# Designing a minibinder for a Chloroflexota flavin-nucleotide-binding protein

The site on this flavin-nucleotide-binding protein from Chloroflexota poses a mixed chemical problem. Strand backbones need hydrogen-bond partners, nonpolar side chains need covering, and charged groups nearby must keep their water or find a counter-charge. A 63-residue minibinder has to accommodate all three. All structures and binding effects described here are computed, not measured.

Target sequence: MHESEPRAIPTAFVRIENEFFIHGSRVAGNIKALASGIMACISVTRLDGLVLARSGFNHSMNYRSVIIYGSGTKVDSNEEKLPILNAFIDHLIPGRSDDGLKPISKQNLIDTTLIKYPLNEVSAKIRTGHPNDENDDYNLPVWAGIIPILRQFGDPITDPKMRFPTAVPDYVKTYQK

Starting binder: SEKEILKVKGTEDEPTKYTKNLKKVIELSKRNPDAKKFIKIVNELLDEDSPWATVGPGTPPEF

A model of the two together, with the target as the first chain:
């Protein structure tokens, strides 16, 4: 039963000023629970590197993480929901919502629950830098160091179902900059 | 005090930072390097081009 067990779900988000938004299907049990105001824990994490130590025990990762705590409130008005849902599109890729998309419909708004969280109670954890070993372990001749993780966006791949030879938009081409 | 606005635990290379009031940390960041670094991380992760999170029930840690 959803109501009796903790659940952590992956989801898209958008930040607007000092507010954080998620959305989901109006009928999803997880979304209903969050919209009812349960205390939530929202985690955003990025891996930055592998940290290879001389001691097996001291192997680690470099990373950045942010956790937001709070109770969500449902955004009730379709008039308020529409610009926020468009912000999810532009958070994914700036400029997209203005490029002649099929508009978000009234039925889309009815079917979607949008939840707002204030950005008040927040933690962050980060690890940077090189492996940390006991002093005597530095006498081992094994290589130790960092393998950085670089996140890069690849070249756009046009949908093979395109019916027109529409060029890749500039905001797509420059996304990687 | 500034330590009550932004609490720090953990090691120098792996700190955990926590606040109950982000607005106060934003103001503190104008003059405090730890608060500035904290706000930088928050903005990087929340404003980055990959808008994906994990959400579940939970309570703040004891700090």
């Amino acid at each position: 039963m959803h109501e009796s067990e903790p659940r952590a779900i992956p989801t898209a988000f958008v930040r607007i000023e000092n507010e954080f938004f998620i959305h989901g299907s109006r009928v999803a049990g997880n979304i209903k629970a969050l919209a009812s105001g349960i205390m939530a824990c929202i985690s955003v994490t990025r891996l930055d590197g592998l940290v290879l130590a001389r001691s097996g025990f001291n192997h680690s990762m470099n990373y950045r993480s942010v956790i937001i705590y709070g109770s969500g409130t449902k955004v009730d008005s379709n008039e308020e929901k529409l610009p926020i849902l468009n912000a999810f599109i532009d958070h994914l890729i700036p400029g997209r919502s203005d490029d002649g998309l099929k508009p978000i419909s009234k039925q889309n708004l009815i079917d979607t629950t949008l939840i707002k969280y204030p950005l008040n109670e927040v933690s962050a954890k980060i690890r940077t830098g090189h492996p940390n070993d006991e002093n005597d372990d530095y006498n081992l001749p094994v290589w130790a160091g960092i393998i950085p993780i670089l996140r890069q966006f690849g070249d756009p791949i046009t949908d093979p179902k395109m019916r027109f030879p529409t060029a890749v938009p500039d905001y797509v081409k420059t996304y990687q900059k | 005090s500034e330590k009550e606005i932004l609490k720090v635990k953990g090691t120098e290379d792996e700190p955990t930072k926590y606040t109950k009031n982000l607005k106060k940390v934003i103001e503190l960041s104008k003059r405090n390097p730890d608060a500035k670094k904290f706000i930088k991380i928050v903005n990087e992760l929340l404003d980055e081009d990959s808008p994906w999170a994990t959400v579940g029930p939970g309570t703040p840690p004891e700090f």

## L22S+L46Q+S50A+P51K

The model says L22S+L46Q+S50A+P51K greatly weakens the interface. In the starting binder, L46 sits among target F13, F20, V44, I68 and L119, and L22 also touches target L119. Making both leucines polar plausibly costs hydrophobic burial, but the mutant cannot be placed reliably, so its contacts are unknown. The starting design stays.

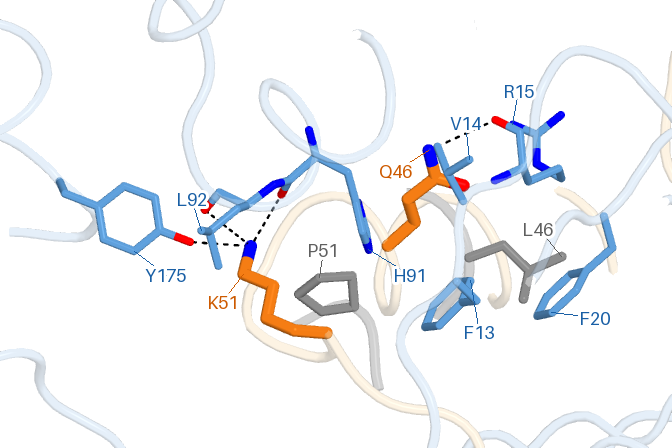
L46Q and P51K near target F13, F20, H91 and L92, with old side chains gray, new ones orange and target residues blue. The close-ups each come from a single predicted structure, whose polar contacts are dashed; the discussion ignores those that don't recur across predictions.

## P51I

With P51I, the predicted association improves. Isoleucine keeps proline's backbone hydrogen bond to target F13 and its contacts with H91 and L92, and also reaches K177. Binder D49 gains a salt bridge to target R64, suggesting that removing the proline ring lets the loop settle differently. P51I is carried forward.

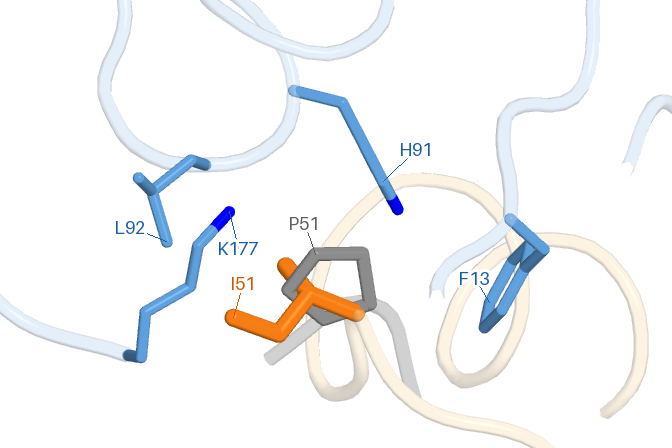
P51I with target F13, H91, L92 and K177.

## D13K

Our calculations indicate that D13K is about neutral toward complex formation. The aspartate's hydrogen bond to target N132 gives way to bonds with the backbone of T128 and H130. The lysine also lies near target R127, where repulsion may cancel that gain. The substitution is not kept here.

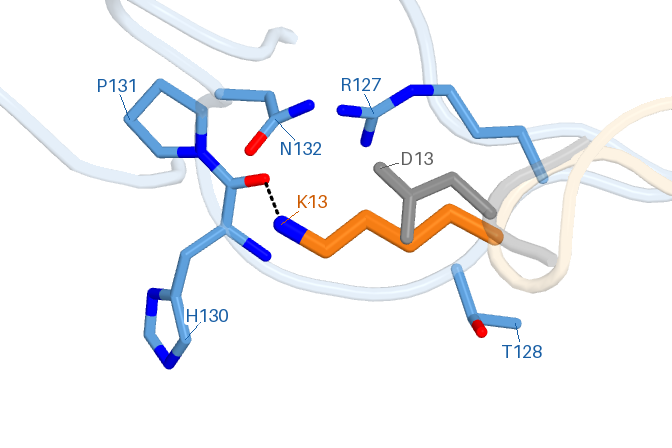
D13K beside target R127, T128, H130 and N132.

## L45V+S50Q+G58M+P60L

The predicted affinity of L45V+S50Q+G58M+P60L comes out far behind the best design so far. In the binder's second helix, the shorter V45 no longer rests against target R46 and S65, while L60 loses proline's contacts with target Y69 and E121. These losses may outweigh the new hydrogen bonds of binder Q50 and the added packing of M58. The mutant is dropped.

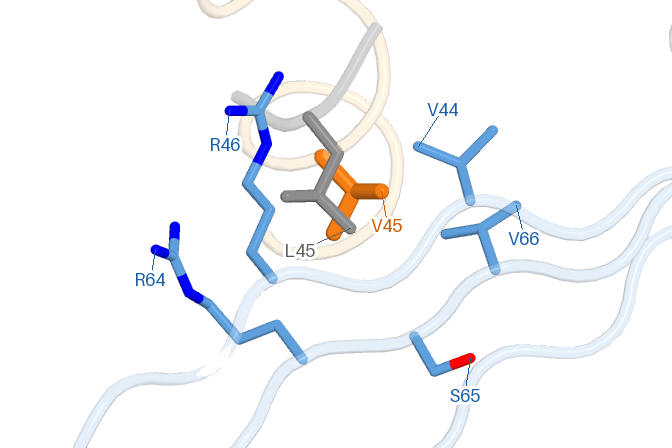
L45V among target V44, R46, R64, S65 and V66.

## F38M+T59S

Taken as a pair, F38M+T59S is predicted to favor binding. In the second helix, M38 covers target V122, S123 and A124 as phenylalanine does, and binder loop residue 59 only grazes the target either way. Binder L22 gains contact with target V122, but the contacts offer little explanation otherwise. Both substitutions are carried forward.

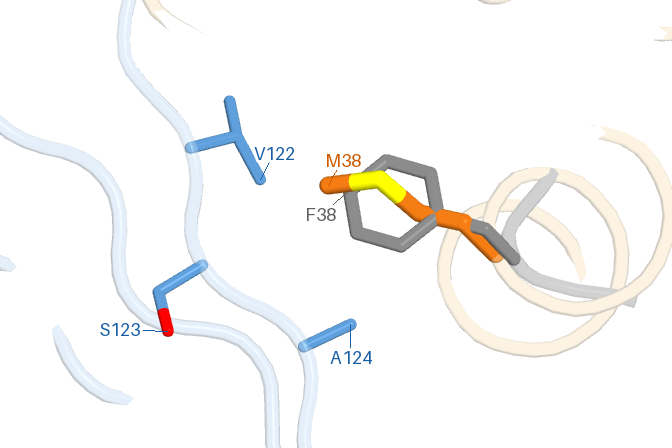
F38M against target V122, S123 and A124.

## T19I+I41M+V42I+A53S

The model says T19I+I41M+V42I+A53S weakens the interface sharply. The new isoleucines add packing, but binder P15 loses its backbone bond to target I126, and binder E14 loses target Y63. S53 adds a hydrogen bond to target T11 while bringing a hydroxyl into nonpolar surroundings. Disturbed strand pairing or the cost of burying that hydroxyl could be responsible. None is kept.

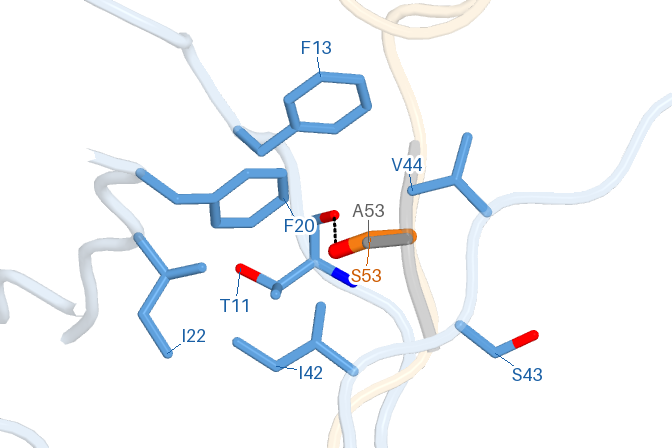
A53S near target T11, F13, F20, I42 and V44.

## D13K+K17F+Y18H+S50D

With D13K+K17F+Y18H+S50D, the modelled association improves. Binder loop residue 50 trades contacts with target F13 and H91 for salt bridges to R46 and R151. On the binder's second strand, F17 adds packing against target A124, and H18 adds a hydrogen bond to target S123. K13 gives up a salt bridge to target R127 but bonds to T128, H130 and N132, while binder I51 shifts toward target V44 and T45.

Charge pairing by D50 is an attractive explanation, especially as D13K alone is about neutral in an earlier background, but no mutant isolates it. All four are carried forward.

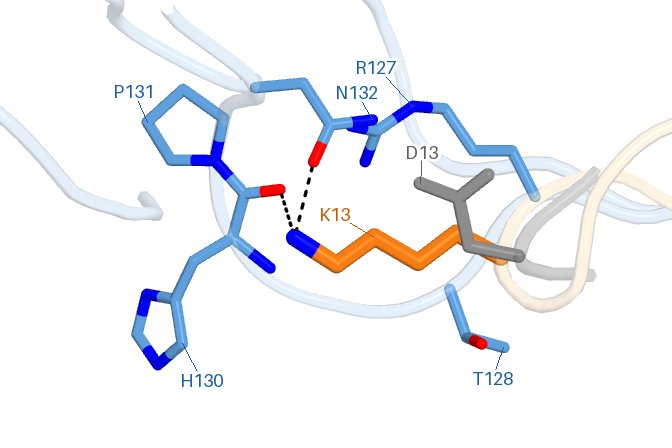
D13K with target R127, T128, H130 and N132.

## L22N+P61A

Our calculations indicate that L22N+P61A strongly disfavors complex formation. In the first helix, asparagine replaces leucine's packing against target L119 and V122 with a hydrogen bond to the L119 backbone and contact with N120. Near the binder's C-terminus, A61 loses proline's contact with target Y69. Either loss of nonpolar cover could matter, and neither substitution is kept.

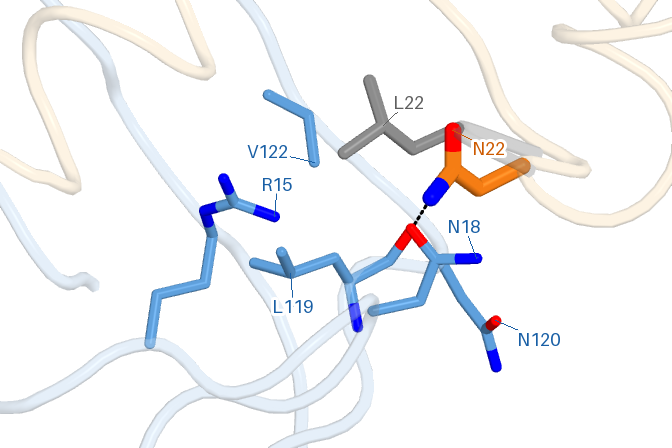
L22N beside target L119, N120 and V122.

## E48Y+A53V+G56D+S59K

The computed affinity of E48Y+A53V+G56D+S59K falls far behind the best design so far. Y48 forfeits glutamate's salt bridge to target R46. On the third strand, V53 reaches beyond alanine to target F20, I42 and V44, and D56 adds a bond to target R7; K59 makes no lasting contact. Binder I51 and W52 both lose contacts, so the extra bulk may displace this segment. The mutant is set aside.

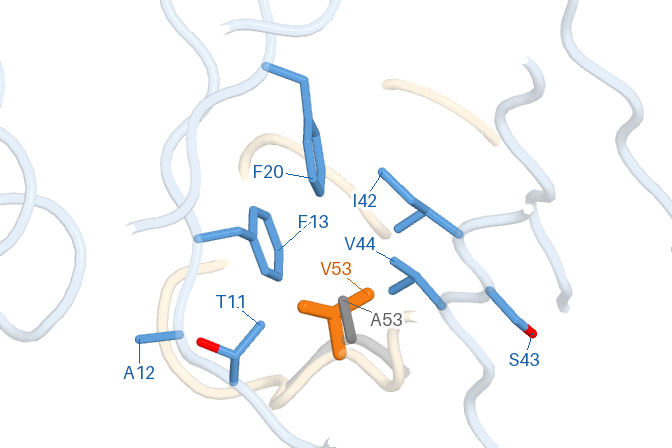
A53V among target T11, F13, F20, I42 and V44.

## F17W+K23Q

Taken together, F17W+K23Q appears binding-neutral in the model. Tryptophan extends position 17's packing from target A124 to I126, and Q23 in the first helix adds hydrogen bonds to target N18 and L119. Contacts lost by binder I41 and I51 may offset these additions. The best design so far is unchanged.

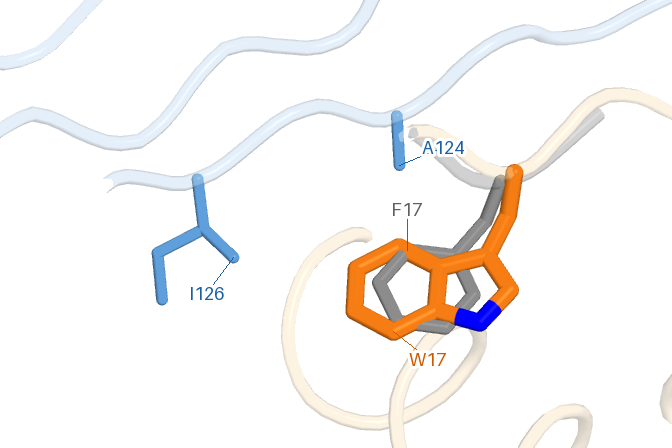
F17W against target A124 and I126.

## A53L

The model says A53L greatly weakens the interface. Leucine keeps the backbone bond to target T11 and adds contacts with F20, I42 and V44. However, binder L46 loses target F20 and V44, which suggests that the two leucines compete for one hydrophobic patch. A larger side chain can gain contacts at its neighbor's expense. Alanine stays.

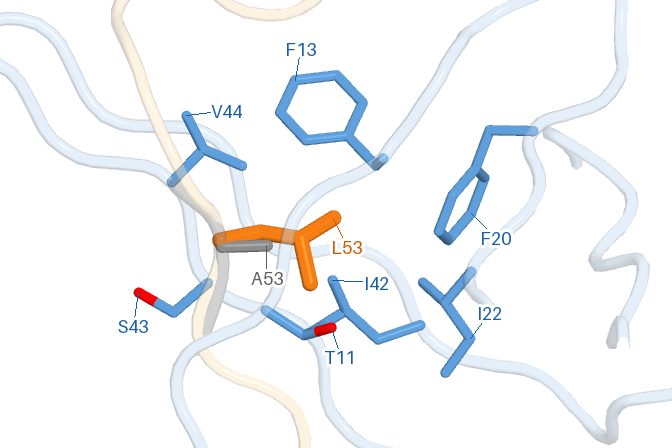
A53L among target T11, F13, F20, I42 and V44.

## L22H+N43R+E48R+V55A

With L22H+N43R+E48R+V55A, the predicted association deteriorates. R43 replaces a hydrogen bond to target R15 with a nearby like charge, and R48 does the same to the salt bridge with target R46. On the third strand, A55 still touches target I42 but loses I22 and L34, whereas binder H22 retains leucine's partners. Repulsion and lost packing probably both contribute, and the mutant is dropped.

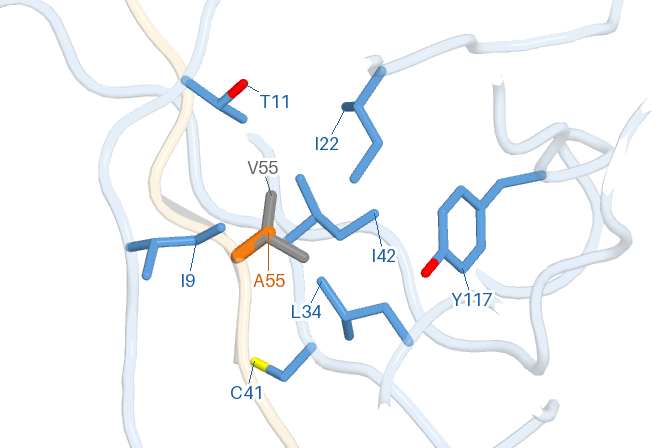
V55A near target I9, I22, L34 and I42.

## T19L+D49T

Our calculations indicate that T19L+D49T disfavors complex formation. In the binder loop, T49 keeps the hydrogen bond to target Y175 but loses aspartate's salt bridge to K177. Strand residue L19 gains packing against target V122, while binder L22 loses that contact and its backbone bond to target N120. Either change could explain the result, and neither is kept.

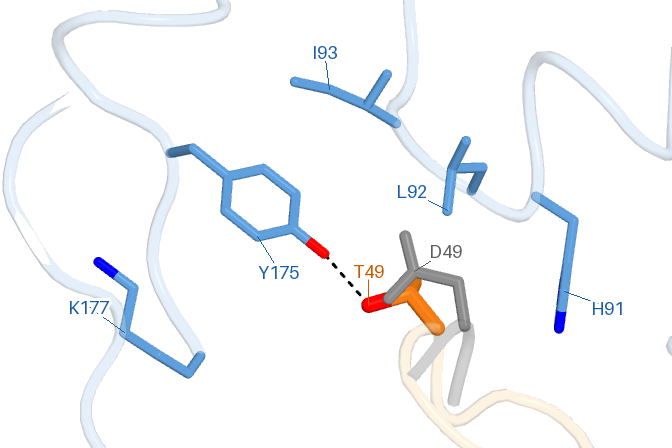
D49T with target H91, L92, Y175 and K177.

## T16D

The predicted affinity of T16D comes out about even with the best design so far. On the second strand, threonine only brushes target A124 and K125. Aspartate lies against K125 without forming a salt bridge, which may be why the opposite charge brings no clear benefit. Threonine stays.

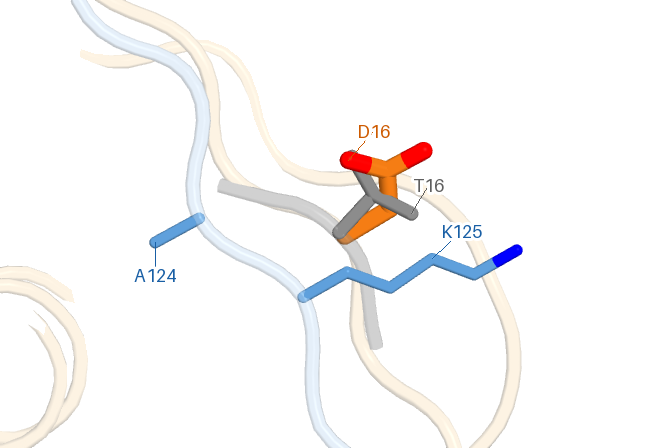
T16D beside target A124 and K125.

## A53R+P57E

As a pair, A53R+P57E is predicted to disfavor binding strongly. R53 loses alanine's backbone bond to target T11 and its contact with F13, ending up near the positive R46. Farther along the binder strand, E57 loses proline's contact with target P6. A long, charged residue at 53 probably disrupts strand pairing, though P57E may share the cost. Both are discarded.

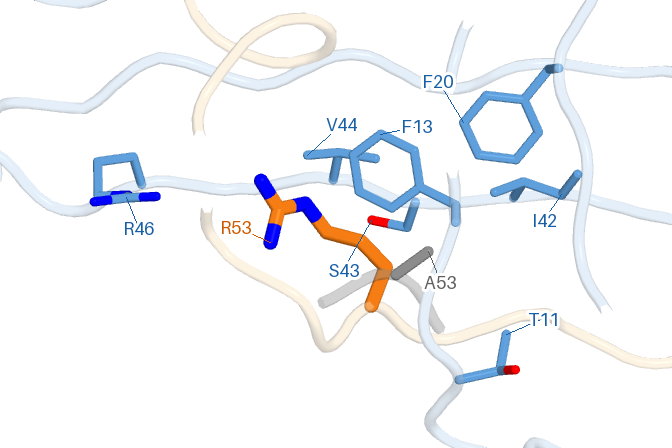
A53R near target T11, F13, V44 and R46.

## N43R+D47G+D49Y+I51F

The model says N43R+D47G+D49Y+I51F weakens the interface by a wide margin. The two helix substitutions remove a hydrogen bond and a salt bridge to target R15, and Y49 loses the salt bridge to target K177. F51 moves from target V44, T45 and R46 toward H91, L92 and K177. Aromatic packing apparently does not repay the lost polar interactions, and glycine may also destabilize the helix. None is kept.

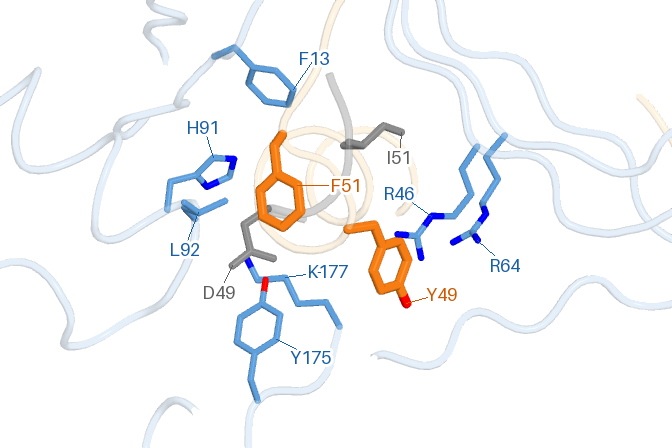
I51F and D49Y with target F13, R46, R64, H91, L92 and K177.

## D13K+K17F+Y18H+F38M+S50D+P51I+T59S

The best design overall combines these substitutions and is predicted to bind far better than the starting binder, with a confidently modelled interface.

Final binder: SEKEILKVKGTEKEPTFHTKNLKKVIELSKRNPDAKKMIKIVNELLDEDDIWATVGPGSPPEF

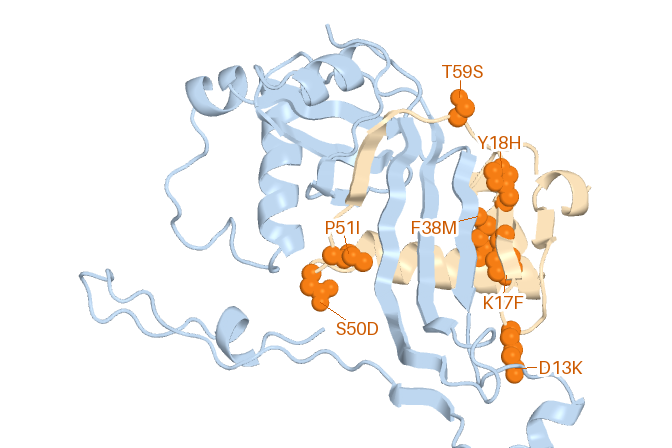
The final complex, with the target pale blue, the binder pale orange and side chains that differ from the start as orange spheres.

## What this target wants from a binder

The predictions favor backbone pairing along two stretches: binder residues 15–19 against target V122–I126, and binder residues 53–56 against target I9, T11 and C41. Position 53 does best as alanine. Leucine alone is strongly unfavorable there, and the mutants containing serine, valine or arginine also fall far behind.

Around these strands, the predictions favor nonpolar side chains at binder L22, L45, L46 and V55, with P60 and P61 against target Y69, although the evidence comes from combined substitutions. Isoleucine at 51 is favored over proline in isolation; M38, F17 and H18 are supported only as parts of improved mutants.

They also favor an acidic run at binder positions 47–50, facing target R15, R46, R151 and K177. The changes to avoid are arginines beside that basic patch, loss of its acidic partners, polar or shorter replacements for the nonpolar anchors, and added bulk that displaces a neighbor's contacts.